# Mutating a minibinder against a PaaI family thioesterase

The target is a PaaI family thioesterase from a Gammaproteobacteria bacterium.

Target sequence: MKDYAPAGSGENAVAVVFDKDSGVQQNLGYGIEVFGARGSCITLEVADIHLNRQGIVHGGILSLLLDVAMGYACSGKFSDDAQTPAITLSMSTSYLASVGSGKVIATGRVTGGGYKILFAEAVLTAESGVVIATSSGTMKRGG

Starting binder: SRGKATPADIANLRELFDLAGRSDDVVEDKRLSNAEVRASLRSILREVKAVKERMPPWLRPIADRIIARIERDIRARS

Backbone model:
Amino acid sequence: MKDYAPAGSGENAVAVVFDKDSGVQQNLGYGIEVFGARGSCITLEVADIHLNRQGIVHGGILSLLLDVAMGYACSGKFSDDAQTPAITLSMSTSYLASVGSGKVIATGRVTGGGYKILFAEAVLTAESGVVIATSSGTMKRGG
Amino acid sequence: SRGKATPADIANLRELFDLAGRSDDVVEDKRLSNAEVRASLRSILREVKAVKERMPPWLRPIADRIIARIERDIRARS
């Protein structure tokens, strides 16, 4: 019954988009994992550079993580290697709770659309399970 | 560290997202009756719950959201 997972196998690995051309990703330190057309997972360990004066993560950082989650979910839908860019046309964010430390996770998924335009949503969750913020948006196929 | 996922975490997340996609495929399959859709979704839901049990607590919220989505889809066919 128990599966032995191969050590270091890359054949089923998530397509990790960690492009050195993306200065915001490198400076803010979030990780990106794309699971083909099924969705995306963006992870961040909260650090002082993400916080406002009150010690909670800036709303702009929350919106950025949600935007990245939606964009990469769309990229995974656009192409098997998730290399087709997604351009945000619009997004709407609801801020539901604050977070000041620990890990946060944004998950993105495509909710509809066609070849040129996709609709997506994302949810940002604290490791406690609290929903911090949600977004929906419209993404254009780039490139 | 930026919370890098272990190989086991990646495998569980991949399975979880595959199950979520299978639930979407079932919902969209016009060949299935409502009863067949509900039965398939309940089977997928059991698998999602099993994956959740293998996940560390900090990743379990992802599974919980998928569970809630599948439960809504089941109710929509009632």

All structures and outcomes here come from computed models of the complex, not from measurements.

## Step 1: p.Arg2Leu, p.Phe17Glu, p.Ile62Trp

With these mutations the modelled interface deteriorates. In the parent sequence, binder Phe17 (helix 1) rests against target Phe35, Arg38, Gly39 and Thr107, and binder Ile62 (helix 3) against target Ile105 and Thr107. The variant cannot be placed reliably; added charge or bulk may spoil that packing.

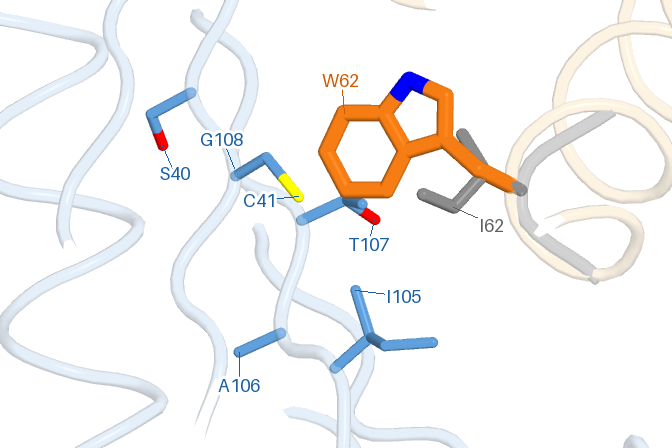
p.Ile62Trp overlaid on the parent pose, old side chain gray and new orange, with target residues including Ile105 and Thr107 in blue. These views use one predicted model apiece and draw its polar contacts as dashes; the discussion ignores those that don't recur across predictions.

## Step 2: p.Ile10Phe, p.Phe17Met, p.Ile62Lys

This combination also worsens the modelled interface, leaving no dependable docking. Losing the ring at binder position 17 or burying a lysine at 62 could be responsible, but neither is tested alone.

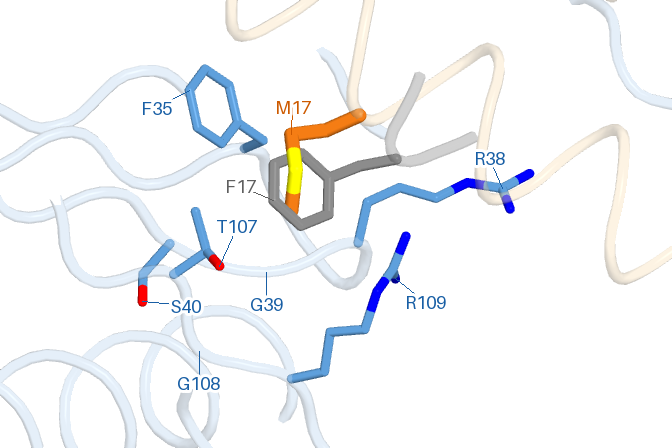
p.Phe17Met beside target Phe35, Arg38 and Thr107.

## Step 3: p.Ile10Arg

The modelled interface improves with p.Ile10Arg, which joins the parent sequence. On helix 1, isoleucine only grazes target Glu33 and Phe35. In a shifted pose, arginine reaches target Val17 and forms a salt bridge with Glu33, so both length and charge probably help.

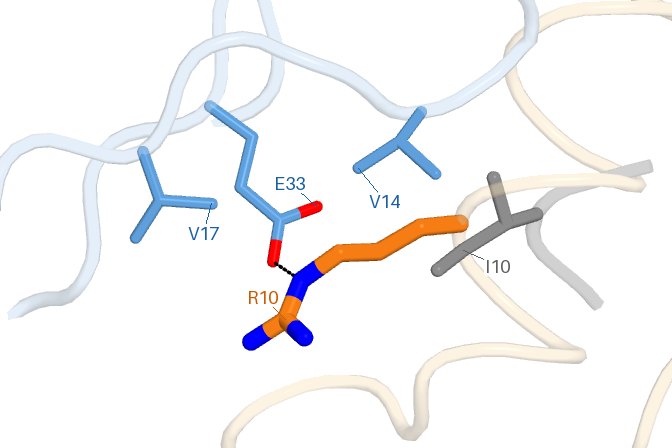
p.Ile10Arg with target Val14, Val17 and Glu33.

## Step 4: p.Leu13Tyr

On its own, p.Leu13Tyr makes the modelled interface deteriorate sharply. Binder Leu13, in helix 1, lies against target Phe35. The variant has no credible placement, perhaps because a larger ring with a polar tip does not fit there.

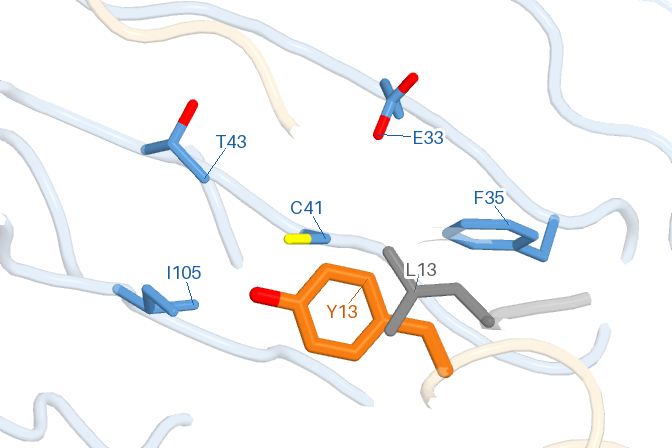
p.Leu13Tyr near target Phe35 and Cys41.

## Step 5: p.Arg14Lys, p.Asp18Thr

The modelled interface deteriorates under this helix 1 pair. In the parent sequence, Arg14 touches target Ala13 and Phe35, while Asp18 pairs with target Arg38. Threonine cannot supply that charge, though the variant's pose is too uncertain to assign blame.

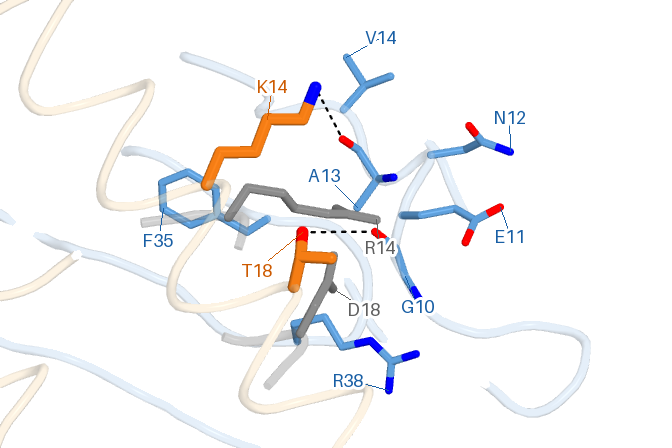
p.Arg14Lys and p.Asp18Thr with target Ala13, Phe35 and Arg38.

## Step 6: p.Ala5Pro, p.Asp25Gln, p.Trp58Gln

Together these improve the modelled interface greatly, and all are carried forward. Binder Trp58, in helix 3, lies across target Thr43, Lys103, Ile105 and Glu127. As the binder repositions, its Gln58 hydrogen-bonds to the target backbone at Lys103, Thr125 and Ala126. An amide both donates and accepts hydrogen bonds, which plausibly suits exposed backbone.

In the binder's N-terminal loop, Pro5 settles against target Glu33 and Thr43, where alanine hardly reaches. Binder Gln25 makes no lasting contact, and Asp18 loses its salt bridge.

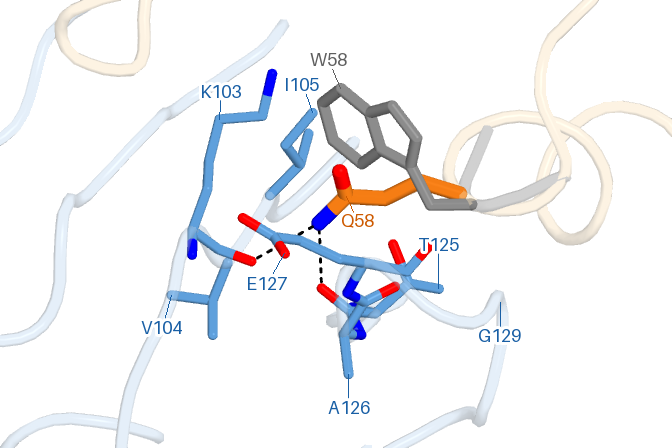
p.Trp58Gln, old binder overlaid on the new pose, with target Lys103, Thr125 and Ala126.

## Step 7: p.Arg2Gly, p.Arg69Met

Here the modelled interface deteriorates badly. Binder Arg69, in helix 3, sits near the like charge of target Arg109 but hydrogen-bonds to the backbone of target Thr111. Methionine's side chain cannot make that bond, and glycine may loosen the binder's loop. Without a trustworthy pose, both explanations are guesses.

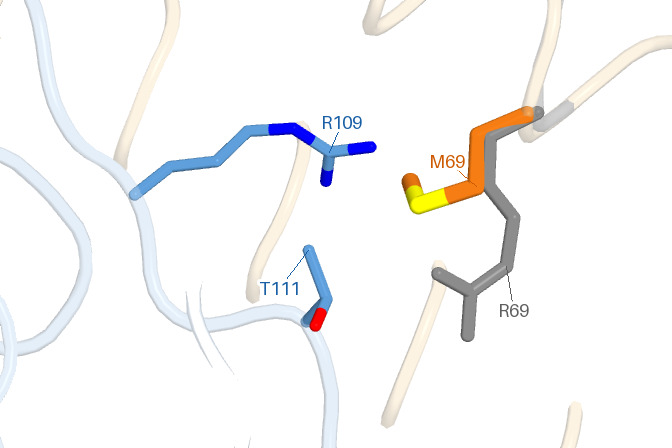
p.Arg69Met overlaid on the parent pose, beside target Arg109 and Thr111.

## Step 8: p.Lys4Arg, p.Arg69Asp

This pair improves the modelled interface and enters the parent sequence. Binder loop position 4 keeps its salt bridge to target Asp19, while binder Asp69 gains one to target Arg109. Turning repulsion into attraction is a plausible explanation, although the mutations are not separated.

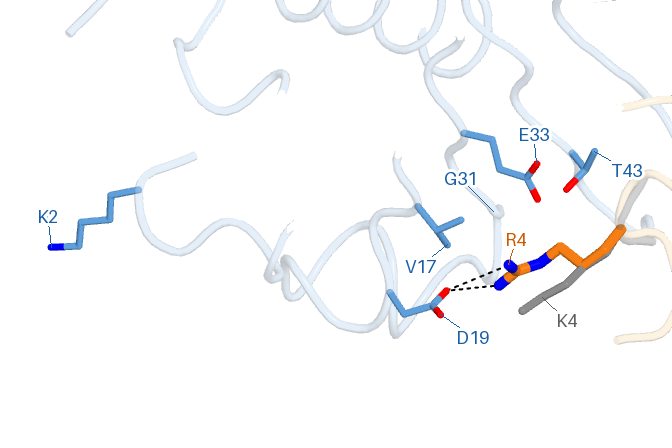
p.Lys4Arg near target Asp19 and Glu33.

## Step 9: p.Ala20Trp, p.Pro57Lys, p.Gln58Trp

The result is a poorer modelled interface. Binder Trp20, in helix 1, reaches target Arg109, and binder position 57 stays peripheral. The pose moves, binder Asp24 loses a salt bridge to target Arg38, and Trp58 gives up the glutamine's hydrogen bonds, which may outweigh the added packing.

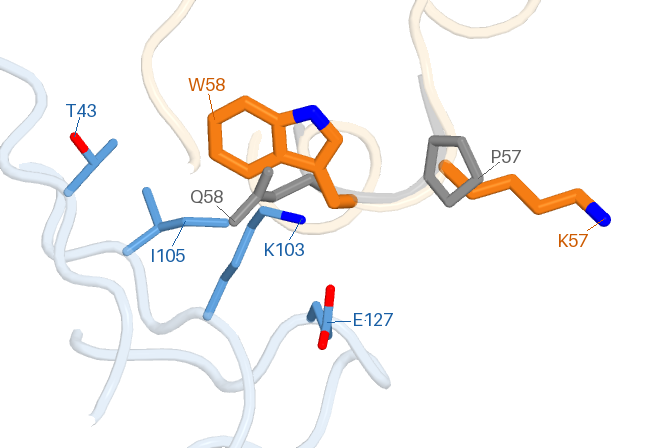
p.Gln58Trp and p.Pro57Lys, old binder overlaid on the new pose, with target Lys103, Ile105 and Glu127.

## Step 10: p.Arg2Asn

The modelled interface is essentially unchanged by p.Arg2Asn, so the parent sequence stays. Either side chain at this loop position merely brushes target Glu45.

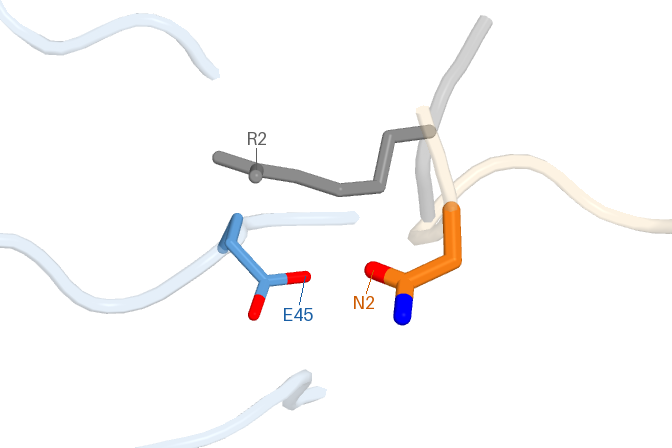
p.Arg2Asn beside target Glu45.

## Step 11: p.Gly21Ala, p.Gln58Trp, p.Arg65Val

A large deterioration of the modelled interface follows. The binder shifts, and its position 58 again loses its hydrogen bonds. On helix 3, Val65 also forfeits the arginine's salt bridge to target Glu121 and scarcely reaches target Val123. These losses may add up, whereas binder position 21 is marginal either way.

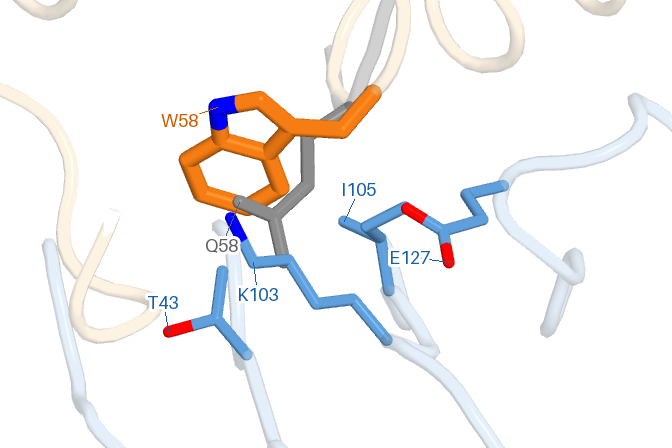
p.Gln58Trp, old binder overlaid on the new pose, with target Thr43, Lys103 and Ile105.

## Step 12: p.Ala20Trp

With p.Ala20Trp alone, the modelled interface deteriorates severely. Binder Ala20 has no stable contact to lose, and the variant finds no convincing pose. Bulk may be the problem, but the contacts do not settle it.

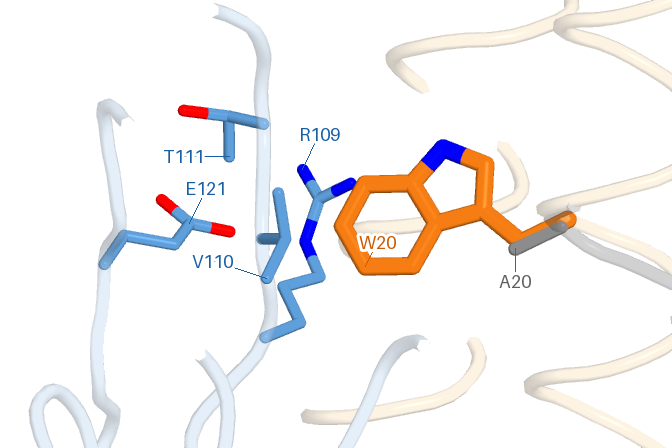
p.Ala20Trp overlaid on the parent pose, near target Arg109, Val110 and Thr111.

## Step 13: p.Pro5Trp, p.Phe17Tyr, p.Arg65Ile

The modelled interface deteriorates with this set. Binder Tyr17 adds hydrogen bonds to the target backbone at Ser40 and Gly108, and binder Trp5 moves onto target Cys41 and Ile105. However, the salt bridges to target Asp19 and Glu121 disappear, possibly costing more than is gained.

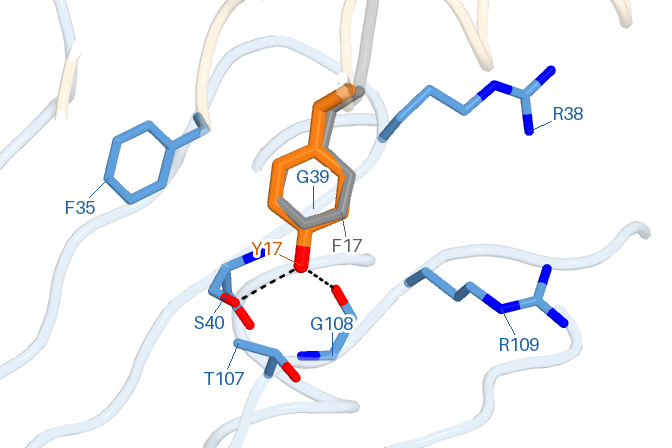
p.Phe17Tyr with target Phe35, Ser40 and Gly108.

## Step 14: p.Ala20Trp, p.Ile62Met, p.Arg65Thr

The modelled interface improves, and this variant becomes the parent sequence. Binder Trp20 lies against target Arg38, Arg109 and Thr111 and hydrogen-bonds to the backbone of Val110. Binder Met62 keeps the isoleucine's contacts with target Thr107 and Arg109 and adds Gly108. Binder Thr65 trades the salt bridge with target Glu121 for hydrogen bonds to Arg109, although binder Asp69 now sits near that glutamate's like charge.

Since Trp20 alone is harmful, its value appears to depend on its neighbours. Flexible methionine or short threonine may let it fit around target Arg109.

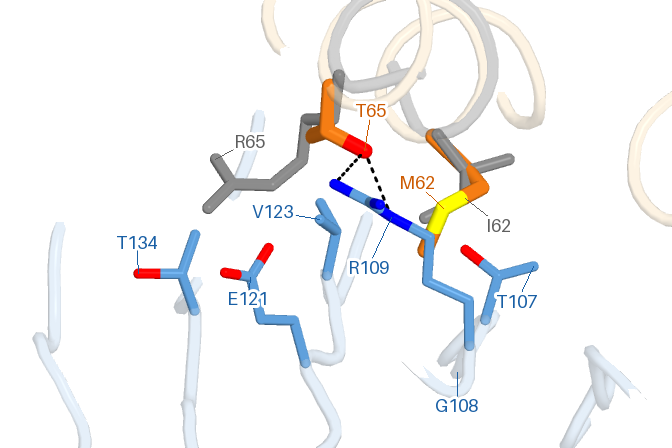
p.Ile62Met and p.Arg65Thr with target Thr107, Gly108, Arg109 and Glu121.

## Step 15: p.Arg10Ile, p.Arg14Gly, p.Asp69Glu

These mutations leave the modelled interface far worse. Binder Ile10 still touches target Glu33 but cannot form the salt bridge. Binder Gly14 loses the hydrogen bonds to the target backbone at Ala13 and Val14, along with most packing, and may destabilize helix 1. Binder Glu69 stays paired with target Arg109, yet Trp20 and Thr65 both lose hydrogen bonding.

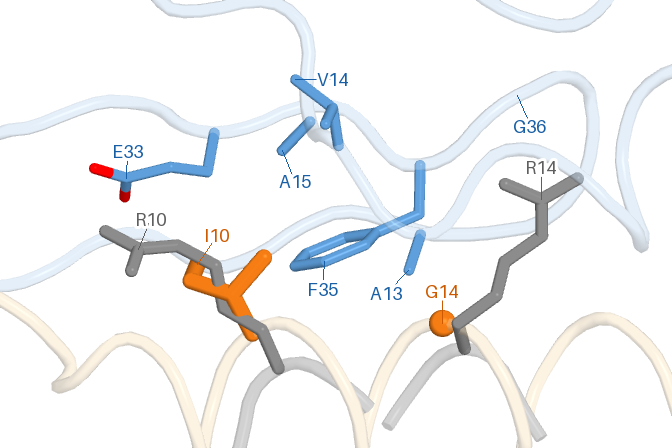
p.Arg10Ile and p.Arg14Gly near target Val14, Glu33 and Phe35.

## Step 16: p.Arg2Asn, p.Arg14Ala

The modelled interface holds about level, and neither mutation is kept. Binder Ala14 still contacts target Val14 and Phe35 without the arginine's hydrogen bonds, suggesting that those bonds are dispensable.

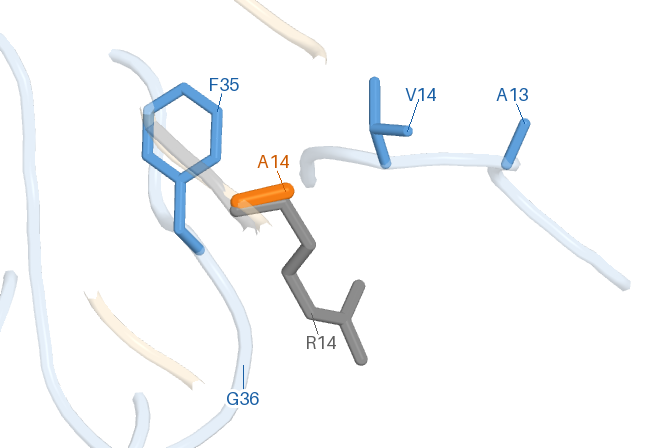
p.Arg14Ala with target Ala13, Val14 and Phe35.

## Step 17: p.Arg14Ala, p.Gln58Trp

With this pairing the modelled interface deteriorates. The pose shifts, and binder Trp58 lies against target Thr43, Lys103 and Glu127 without the glutamine's hydrogen bonds. Because p.Arg14Ala is tolerated in step 16, p.Gln58Trp is the likelier cause.

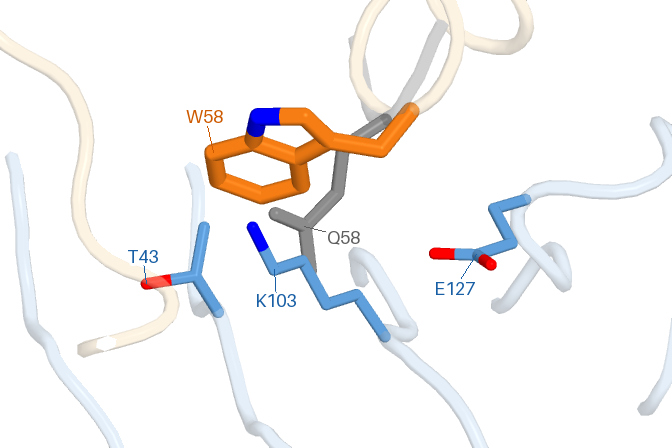
p.Gln58Trp, old binder overlaid on the new pose, with target Thr43, Lys103 and Glu127.

## The final design and what the target wants

The best design comes from step 14, with a confidently modelled interface much improved over the start. It carries p.Lys4Arg, p.Ala5Pro, p.Ile10Arg, p.Ala20Trp, p.Asp25Gln, p.Trp58Gln, p.Ile62Met, p.Arg65Thr and p.Arg69Asp.

Final binder: SRGRPTPADRANLRELFDLWGRSDQVVEDKRLSNAEVRASLRSILREVKAVKERMPPQLRPMADTIIADIERDIRARS

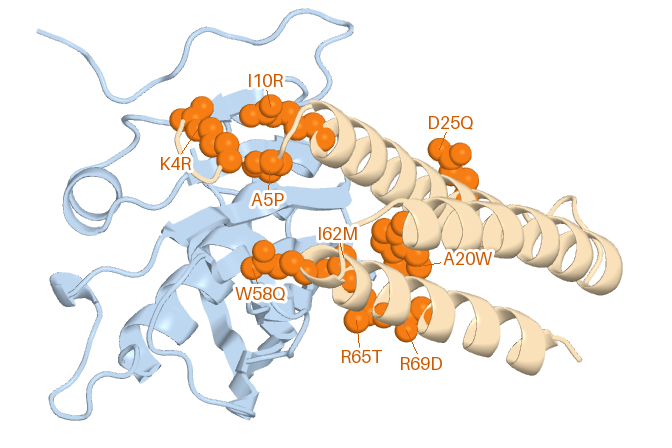
The final complex, target pale blue and binder pale orange, with side chains that differ from the start as orange spheres.

The predictions favor complementary charges: binder Arg4 and Arg10 facing target Asp19 and Glu33, and binder Asp24 and Asp69 facing target Arg38 and Arg109. They also favor hydrophobic Leu13 and Phe17 on the binder around target Phe35, and an amide at binder position 58 to meet the target backbone at Lys103, Thr125 and Ala126. Binder Trp20, Met62 and Thr65 are favored as a group surrounding target Arg109.

On the binder, position 2 tolerates asparagine and position 14 alanine. The models argue against tyrosine at 13, tryptophan at 58, and tryptophan at 20 on its own. Charged residues at 17 or 62 and glycine at 14 also look risky, though they appear only alongside other mutations.